Minibinder variants against a Flavobacterium phosphohistidine phosphatase

The starting design is a 63-residue minibinder that sets two helices and a trailing loop against phosphohistidine phosphatase from Flavobacterium.

Starting design: MKKLTEKDIKDIARYARQAKKNLFRYLASDDKSMRKDLSDDIIHYLGLIEYVITGKIPKGSAV

Target: MKFKLSLIRHAKSSWEFPLDDRLRPLNERGIANAEKMRIALIREQCIPQKVYTSPAVRARTTAKIIMENQEASFPILEIAEELYTFEANNLERFVKKMNPKFSSVFLFGHNNAITDFVNKFGDLFIPNVPTAGWVTIEFEAESWAAITKGKTIRFITPSAL

Here is the predicted structure of the unmutated complex.
């Protein structure tokens, strides 16, 4: 079976306000870059079956902006506490628990969890996934729990657009 | 002075490890854009450590 995992790092956030880390919003550059990535998603014609996001405001806002033209997919959006992590081993644990009925999934999360994950599971070395960066890995496996090394089929960033 | 829990100590260790990893990547990179992202993330992890220790929201820039 083929599984497609898209990992999107949240867009640039603001420290302008004295907020708990989970509550920090996107800054103006972050909003603009998320909008560029929304257009890139439309151009790629990539429609996920499921979207998960970290509970962090910056991740949820990035997901809402990028998925805007996927508003019919709003019922498939899920906030997952486990995606509020900076470590790839926690991200891997979450990915391996996903329901195999969803073979095309988007995750909105954080570095270095995303960069380290894509270097562990993809076949392309990426020194750093920047804010709002989008990586897709394709796996040949029986389930998400059984994934090993996959093929990195997409790496799109706002600075390349 | 805030008393640190077991979870707090583990979080500090995790954030420090991530900051150090990013510093090594920063030192290995000549790409100006990548160096900026890595340094912003180092400051972020140091801010998280500062918050765990002091309970005060960090005053550093949002980078």
């Amino acid at each position: 079976m083929k599984f497609k995992l898209s990992l999107i790092r949240h867009a640039k956030s603001s420290w302008e306000f004295p907020l708990d880390d989970r509550l920090r919003p996107l800054n103006e550059r972050g909003i603009a870059n998320a909008e560029k990535m929304r257009i890139a998603l439309i151009r790629e014609q990539c429609i996920p079956q499921k979207v998960y996001t970290s509970p962090a405001v910056r991740a949820r806002t990035t997901a809402k902006i990028i998925m805007e033209n996927q508003e019919a997919s709003f019922p498939i959006l899920e906030i997952a506490e486990e995606l509020y992590t900076f470590e790839a081993n926690n991200l891997e644990r979450f990915v391996k628990k996903m329901n195999p009925k969803f073979s095309s999934v988007f995750l909105f999360g954080h570095n270095n969890a995303i960069t380290d994950f894509v270097n562990k599971f993809g076949d392309l070395f990426i020194p750093n996934v920047p804010t709002a960066g989008w990586v897709t890995i394709e796996f040949e496996a029986e389930s998400w729990a059984a994934i090993t090394k996959g093929k990195t089929i997409r790496f799109i960033t706002p600075s390349a657009l | 002075m805030k008393k640190l829990t077991e979870k707090d100590i583990k979080d500090i260790a995790r954030y420090a490890r991530q900051a150090k990893k990013n510093l090594f990547r920063y030192l290995a990179s000549d790409d100006k854009s990548m160096r900026k992202d890595l340094s912003d993330d180092i400051i972020h992890y140091l801010g998280l450590i500062e918050y765990v220790i002091t309970g005060k929201i960090p005053k550093g820039s949002a980078v």

Helix 1 runs along target F86, E87, N112 and D116. Helix 2 forms salt bridges with target R9 and K12 and gathers three side chains around target F86, while the loop rests on target W15, P18 and L19. Every structure and outcome here comes from a prediction model, and none from an experiment. Each design is compared with the reference, the best design so far. Residues belong to the binder unless marked as the target's.

1. S33E replaces a helix 2 serine that has no lasting contact with the target. The design is predicted to bind far better and becomes the reference. E33 hydrogen-bonds to target S159. The longer side chain probably spans a gap that serine cannot, and its negative charge may suit nearby target R29.

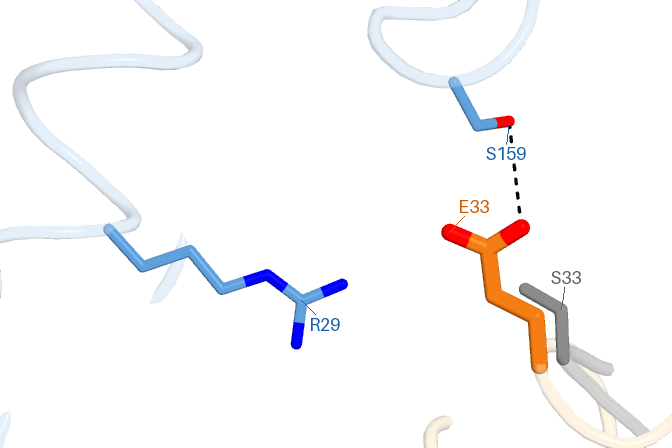
S33E beside target R29 and S159, with the old side chain in gray, the new one in orange and target residues in blue. Only one of the repeated predictions is pictured each time, with dashes for its possible hydrogen bonds; the discussion ignores those that don't recur across predictions.

2. L48E puts an acid in place of a helix 2 leucine that lies against target D21 and F86. The calculation disfavors it. E48 touches target W15 and pairs with target R24, but sits near the like charge of target D21. The binder shifts, and Y15 also leaves target F86. Lost nonpolar packing likely outweighs the new salt bridge.

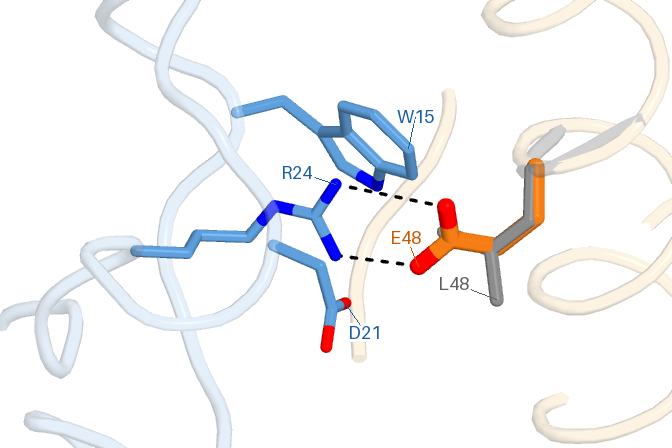
L48E with target W15, D21 and R24, the old binder overlaid on the new pose.

3. Y45T shortens a helix 2 tyrosine that rests on target F86 and hydrogen-bonds to the backbone of target N111 and N112. By the model, this design is far less likely to bind. It cannot be placed reliably on the target. Threonine is presumably too short to fill the space of the ring.

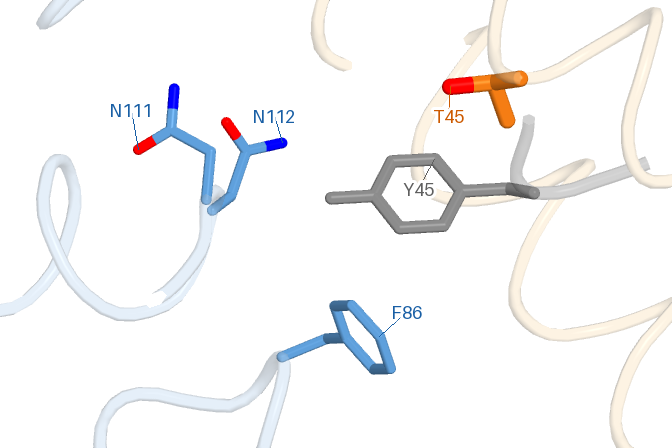
Y45T with target F86, N111 and N112.

4. L48Q swaps the leucine on target D21 and F86 for a neutral amide. The edit is predicted to destabilize the complex greatly. The pose moves, Q48 meets target W15, and helix 1 loses the packing of Y15 on target F86 and the salt bridge from R17 to target E87. Since glutamine is uncharged, repulsion cannot explain both polar replacements, and the loss of leucine's packing is the likelier common cause.

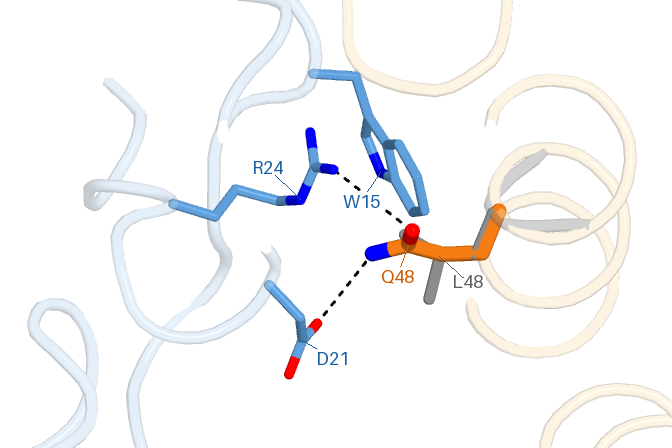
L48Q with target W15, D21 and R24, the old binder overlaid on the new pose.

5. D41Q removes the charge from a helix 2 position that forms a salt bridge with target R9. The calculation favors the design, and it is the new reference. Q41 lies along target R9 and hydrogen-bonds to target N128. A longer side chain that can both donate and accept hydrogen bonds may fit this spot well enough to repay the lost ion pair.

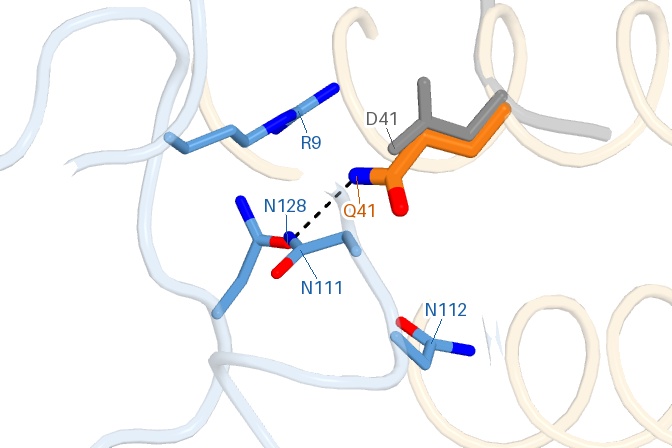
D41Q with target R9, N111, N112 and N128.

6. S39K and H44Y change helix 2 together. S39 has no regular target partner, while H44 sits among target W15, D21 and F86, hydrogen-bonded to the aspartate. Predicted binding is worse. K39 still has no partner. Y44 adds contact with target R24 and a hydrogen bond to target R58, while Q18 loses one to target E87. The larger ring may fit awkwardly, but this design alone cannot separate the edits.

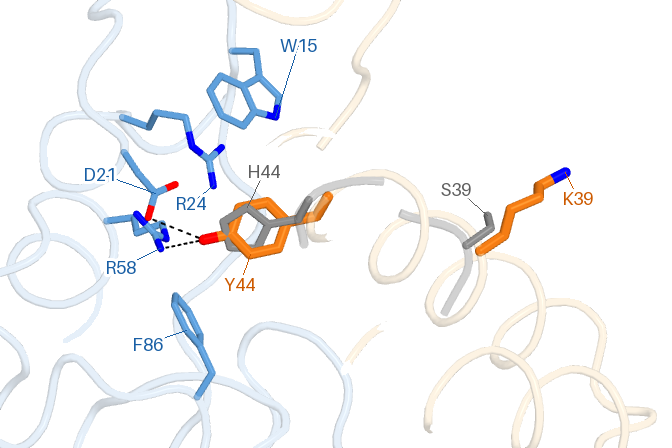
H44Y and S39K, shown with target W15, D21, R24, R58 and F86.

7. D37W and V63L enlarge two side chains. D37, in helix 2, pairs with target R9 and hydrogen-bonds to target N128, and V63 touches target W15 from the end of the loop. The design is strongly disfavored by the calculation, which finds no dependable pose. Trading a paired acid for a bulky ring is a plausible cause, though V63L may contribute.

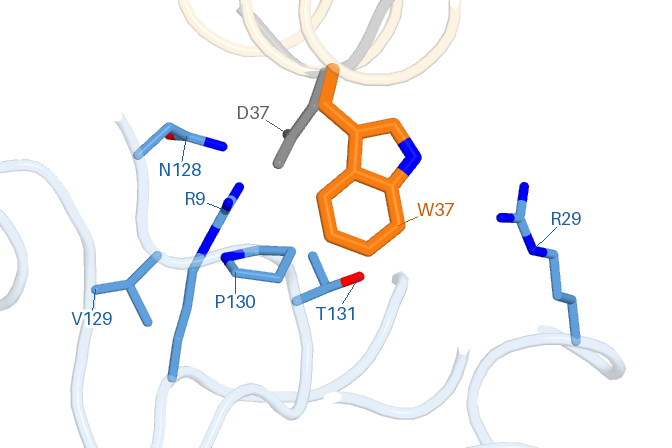
D37W overlaid on the earlier design's pose, with target R9, R29 and N128 to T131.

8. H44Y alone replaces the histidine among target W15, D21 and F86. It is predicted to bind worse. Y44 again reaches target R24 and R58, and Q18 again loses its hydrogen bond to target E87. The tyrosine is thus enough to incur a penalty without S39K. Its extra contacts do not explain that, but the smaller histidine may be easier to accommodate among these charged residues.

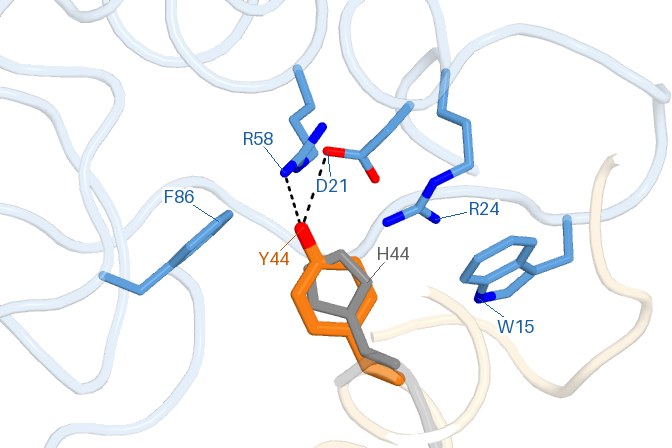
H44Y with target W15, D21, R24, R58 and F86.

9. E33Q turns an acid into its amide at a position that, in the current reference, only grazes target R29 and S159. The model makes binding far less likely and settles on no clear placement. Such light contact does not account for so large an effect. With both serine and glutamine well behind glutamate, the charge seems to matter, perhaps through attraction to target R29.

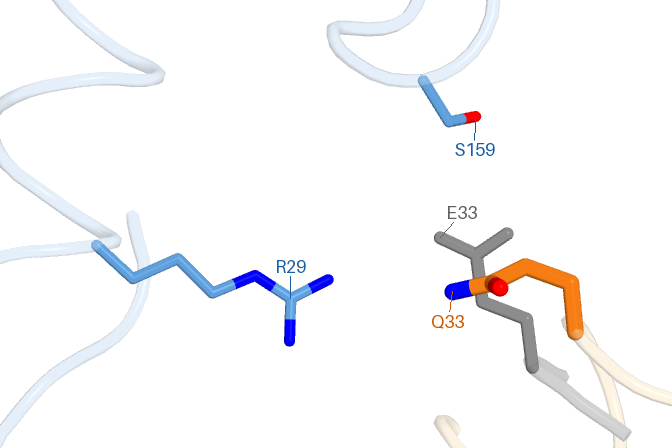
E33Q with target R29 and S159.

10. R17L replaces a helix 1 arginine that forms a salt bridge with target E87. Predicted binding is about the same, and the reference stays. L17 makes no sustained contact, but R14 now pairs with target E87. The neighboring arginine, one turn away, appears to compensate.

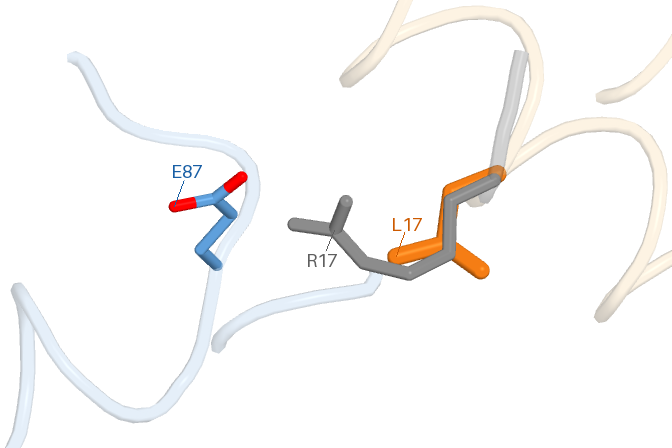
R17L with target E87.

11. Y45F and S61P edit helix 2 and the loop. Y45 contacts target F86 and the backbone of target N111 and N112, while S61 just brushes target W15. The pair is predicted to stabilize the complex, and both edits pass into the reference. F45 stays on target F86 without the hydrogen bonds, and P61 settles against target W15. The ring at 45 seems to matter more than the hydroxyl, and proline may steady the loop, but neither edit can be credited alone.

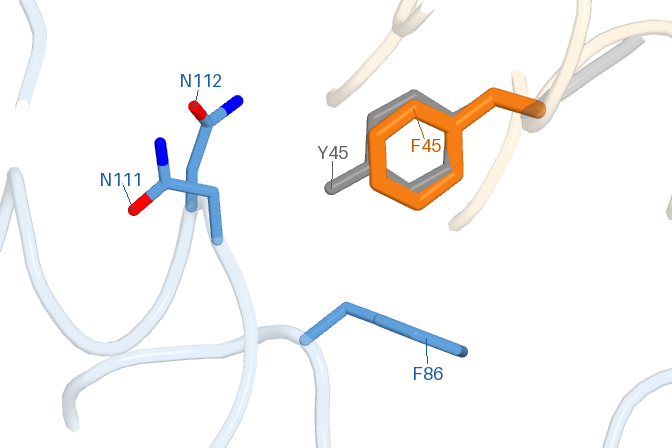
Y45F with target F86, N111 and N112.

12. L38H puts a polar ring where a helix 2 leucine leans on target N128. The calculation has no clear preference, so leucine is kept. H38 touches the same residue. Q41 loses its contacts with target R9 and N128, while Q18 gains contacts with target F86, and these changes may offset one another.

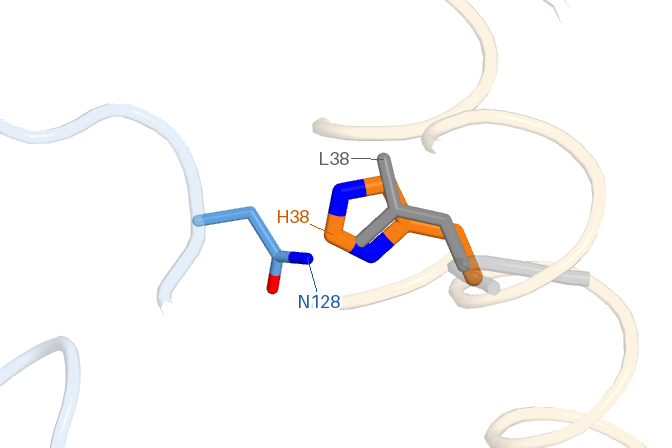
L38H with target N128.

13. K21R exchanges one base for another at a helix 1 salt bridge with target D116. The design is less likely to bind, by the model. R21 keeps the bridge, but L38 leaves target N128 and H44 loses its packing against target D21. The broader arginine tip may alter how the helices sit, although the local contacts show no clear cause.

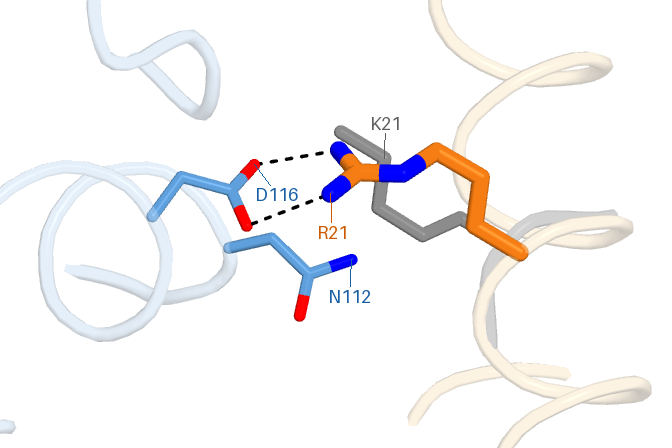
K21R with target N112 and D116.

14. N22S shortens a helix 1 asparagine that hydrogen-bonds to target N112. The predicted stability of the complex is essentially unchanged, and the edit is not carried forward. S22 bonds to the same partner, and the backbone of Q18 also bonds to target N112. Either small polar side chain apparently serves here.

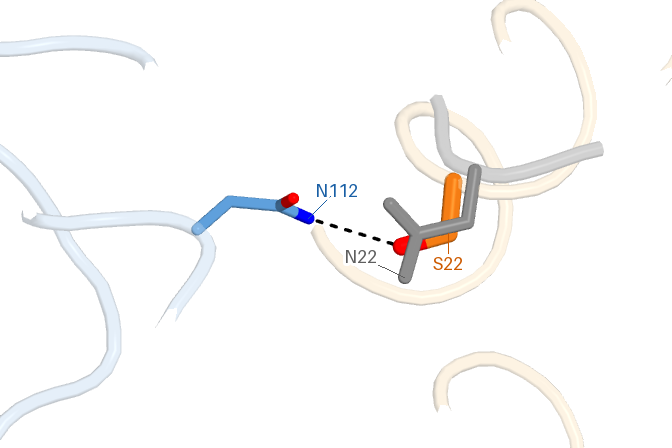
N22S with target N112.

15. L48K brings a positive charge to the leucine position against target D21 and F86. The design is about as likely to bind, by the model, and the reference keeps L48. K48 stays on target F86, forms a salt bridge with target D21 and hydrogen-bonds to target Y84. Its aliphatic stem probably stands in for leucine, while the polar contacts may just repay the cost of drawing a charge out of water.

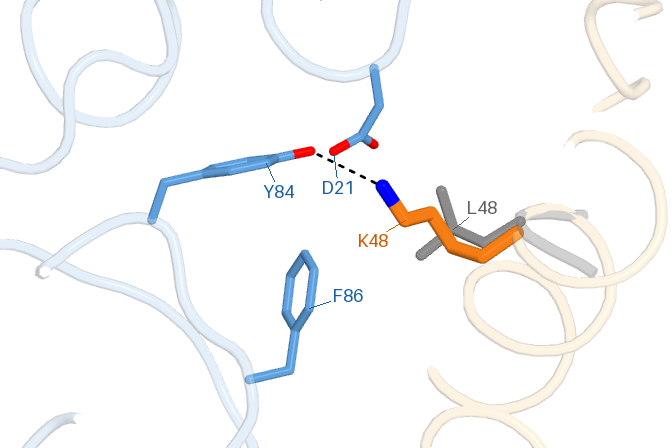
L48K with target D21, Y84 and F86.

16. L48Y places an aromatic ring at the same leucine contact with target D21 and F86. Predicted binding is far worse. Y48 keeps both partners and hydrogen-bonds to target Y84. H44 loses its packing on target D21, but that also happens with lysine, so the contacts do not explain the drop. A rigid ring may be too bulky where an aliphatic chain fits.

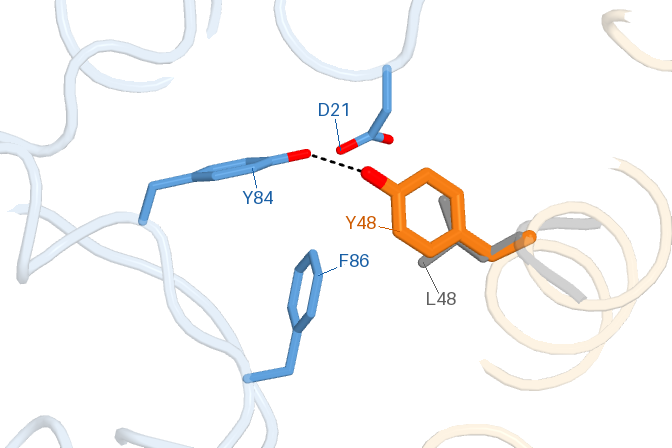
L48Y with target D21, Y84 and F86.

17. F45A and I57V trim two nonpolar side chains: F45 on target F86, and loop residue I57 on target P18 and L19. The calculation strongly disfavors the pair. V57 retains both partners, whereas A45 falls out of contact, and Q18 and R25 lose hydrogen bonds to target N112. Loss of the ring is the likelier cause, in keeping with Y45T, though the edits are not separated.

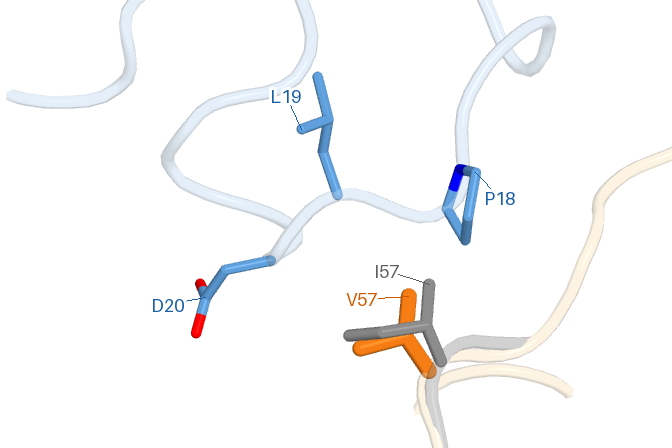
I57V with target P18, L19 and D20.

18. R14S and D37N each remove a charge. R14, in helix 1, lies against target E87, and D37 pairs with target R9 and hydrogen-bonds to target N128. The edits are predicted to destabilize the complex severely. S14 still touches target E87 and hydrogen-bonds to it, but N37 loses the salt bridge and only skims target N128. D40 also loses its bridge to target K12. This points toward the charge at 37, without excluding a cost from R14S.

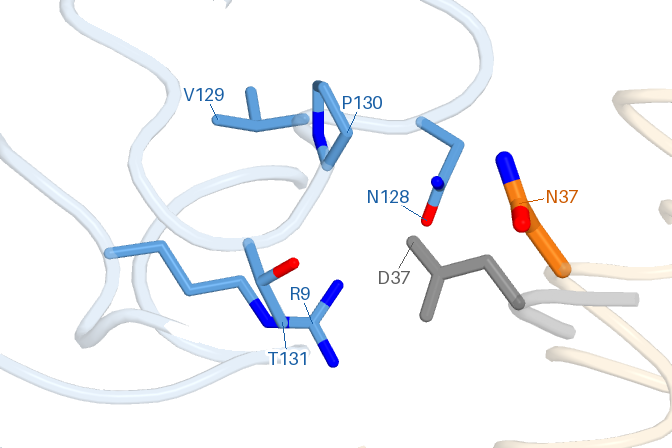
D37N with target R9 and N128 to T131.

The best of the series is design 11, which carries S33E, D41Q, Y45F and S61P. It is predicted to bind far better than the start, and its interface is modelled with confidence.

Final design: MKKLTEKDIKDIARYARQAKKNLFRYLASDDKEMRKDLSDQIIHFLGLIEYVITGKIPKGPAV

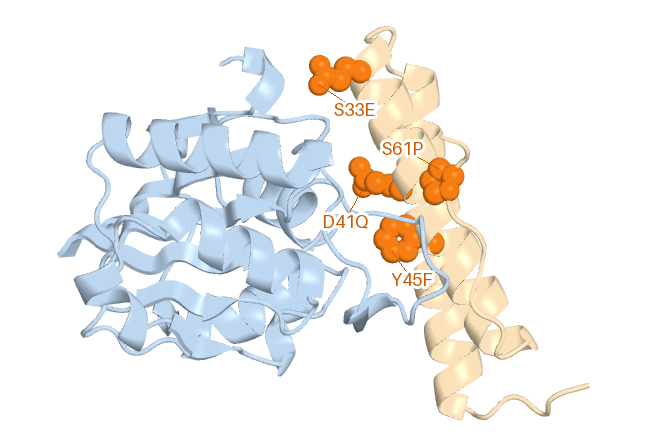
The whole final complex, with the target in pale blue, the binder in pale orange and side chains that differ from the start as orange spheres.

Against this target, the predictions favor a close-fitting cluster around target F86: an aromatic ring at binder position 45, histidine at 44, and leucine at 48, where lysine is also tolerated. They disfavor small residues at 45, tyrosine at 44, and glutamate, glutamine or tyrosine at 48, even when new hydrogen bonds or salt bridges appear.

Earlier in helix 2, they favor glutamate at 33 near target R29 and S159, and glutamine at 41 between target R9 and N128. Aspartate at 37 also appears worth keeping for its bridge to target R9, though that evidence comes from paired edits. Designs that neutralize 33 or 37 fare much worse in the calculation.

On helix 1, the predictions prefer lysine to arginine at 21, opposite target D116, and accept either asparagine or serine at 22, beside target N112. Position 17, like 38 on helix 2, tolerates the one replacement tried. In the loop, the favored design keeps nonpolar contacts, with I57 on target P18 and L19 and P61 on target W15.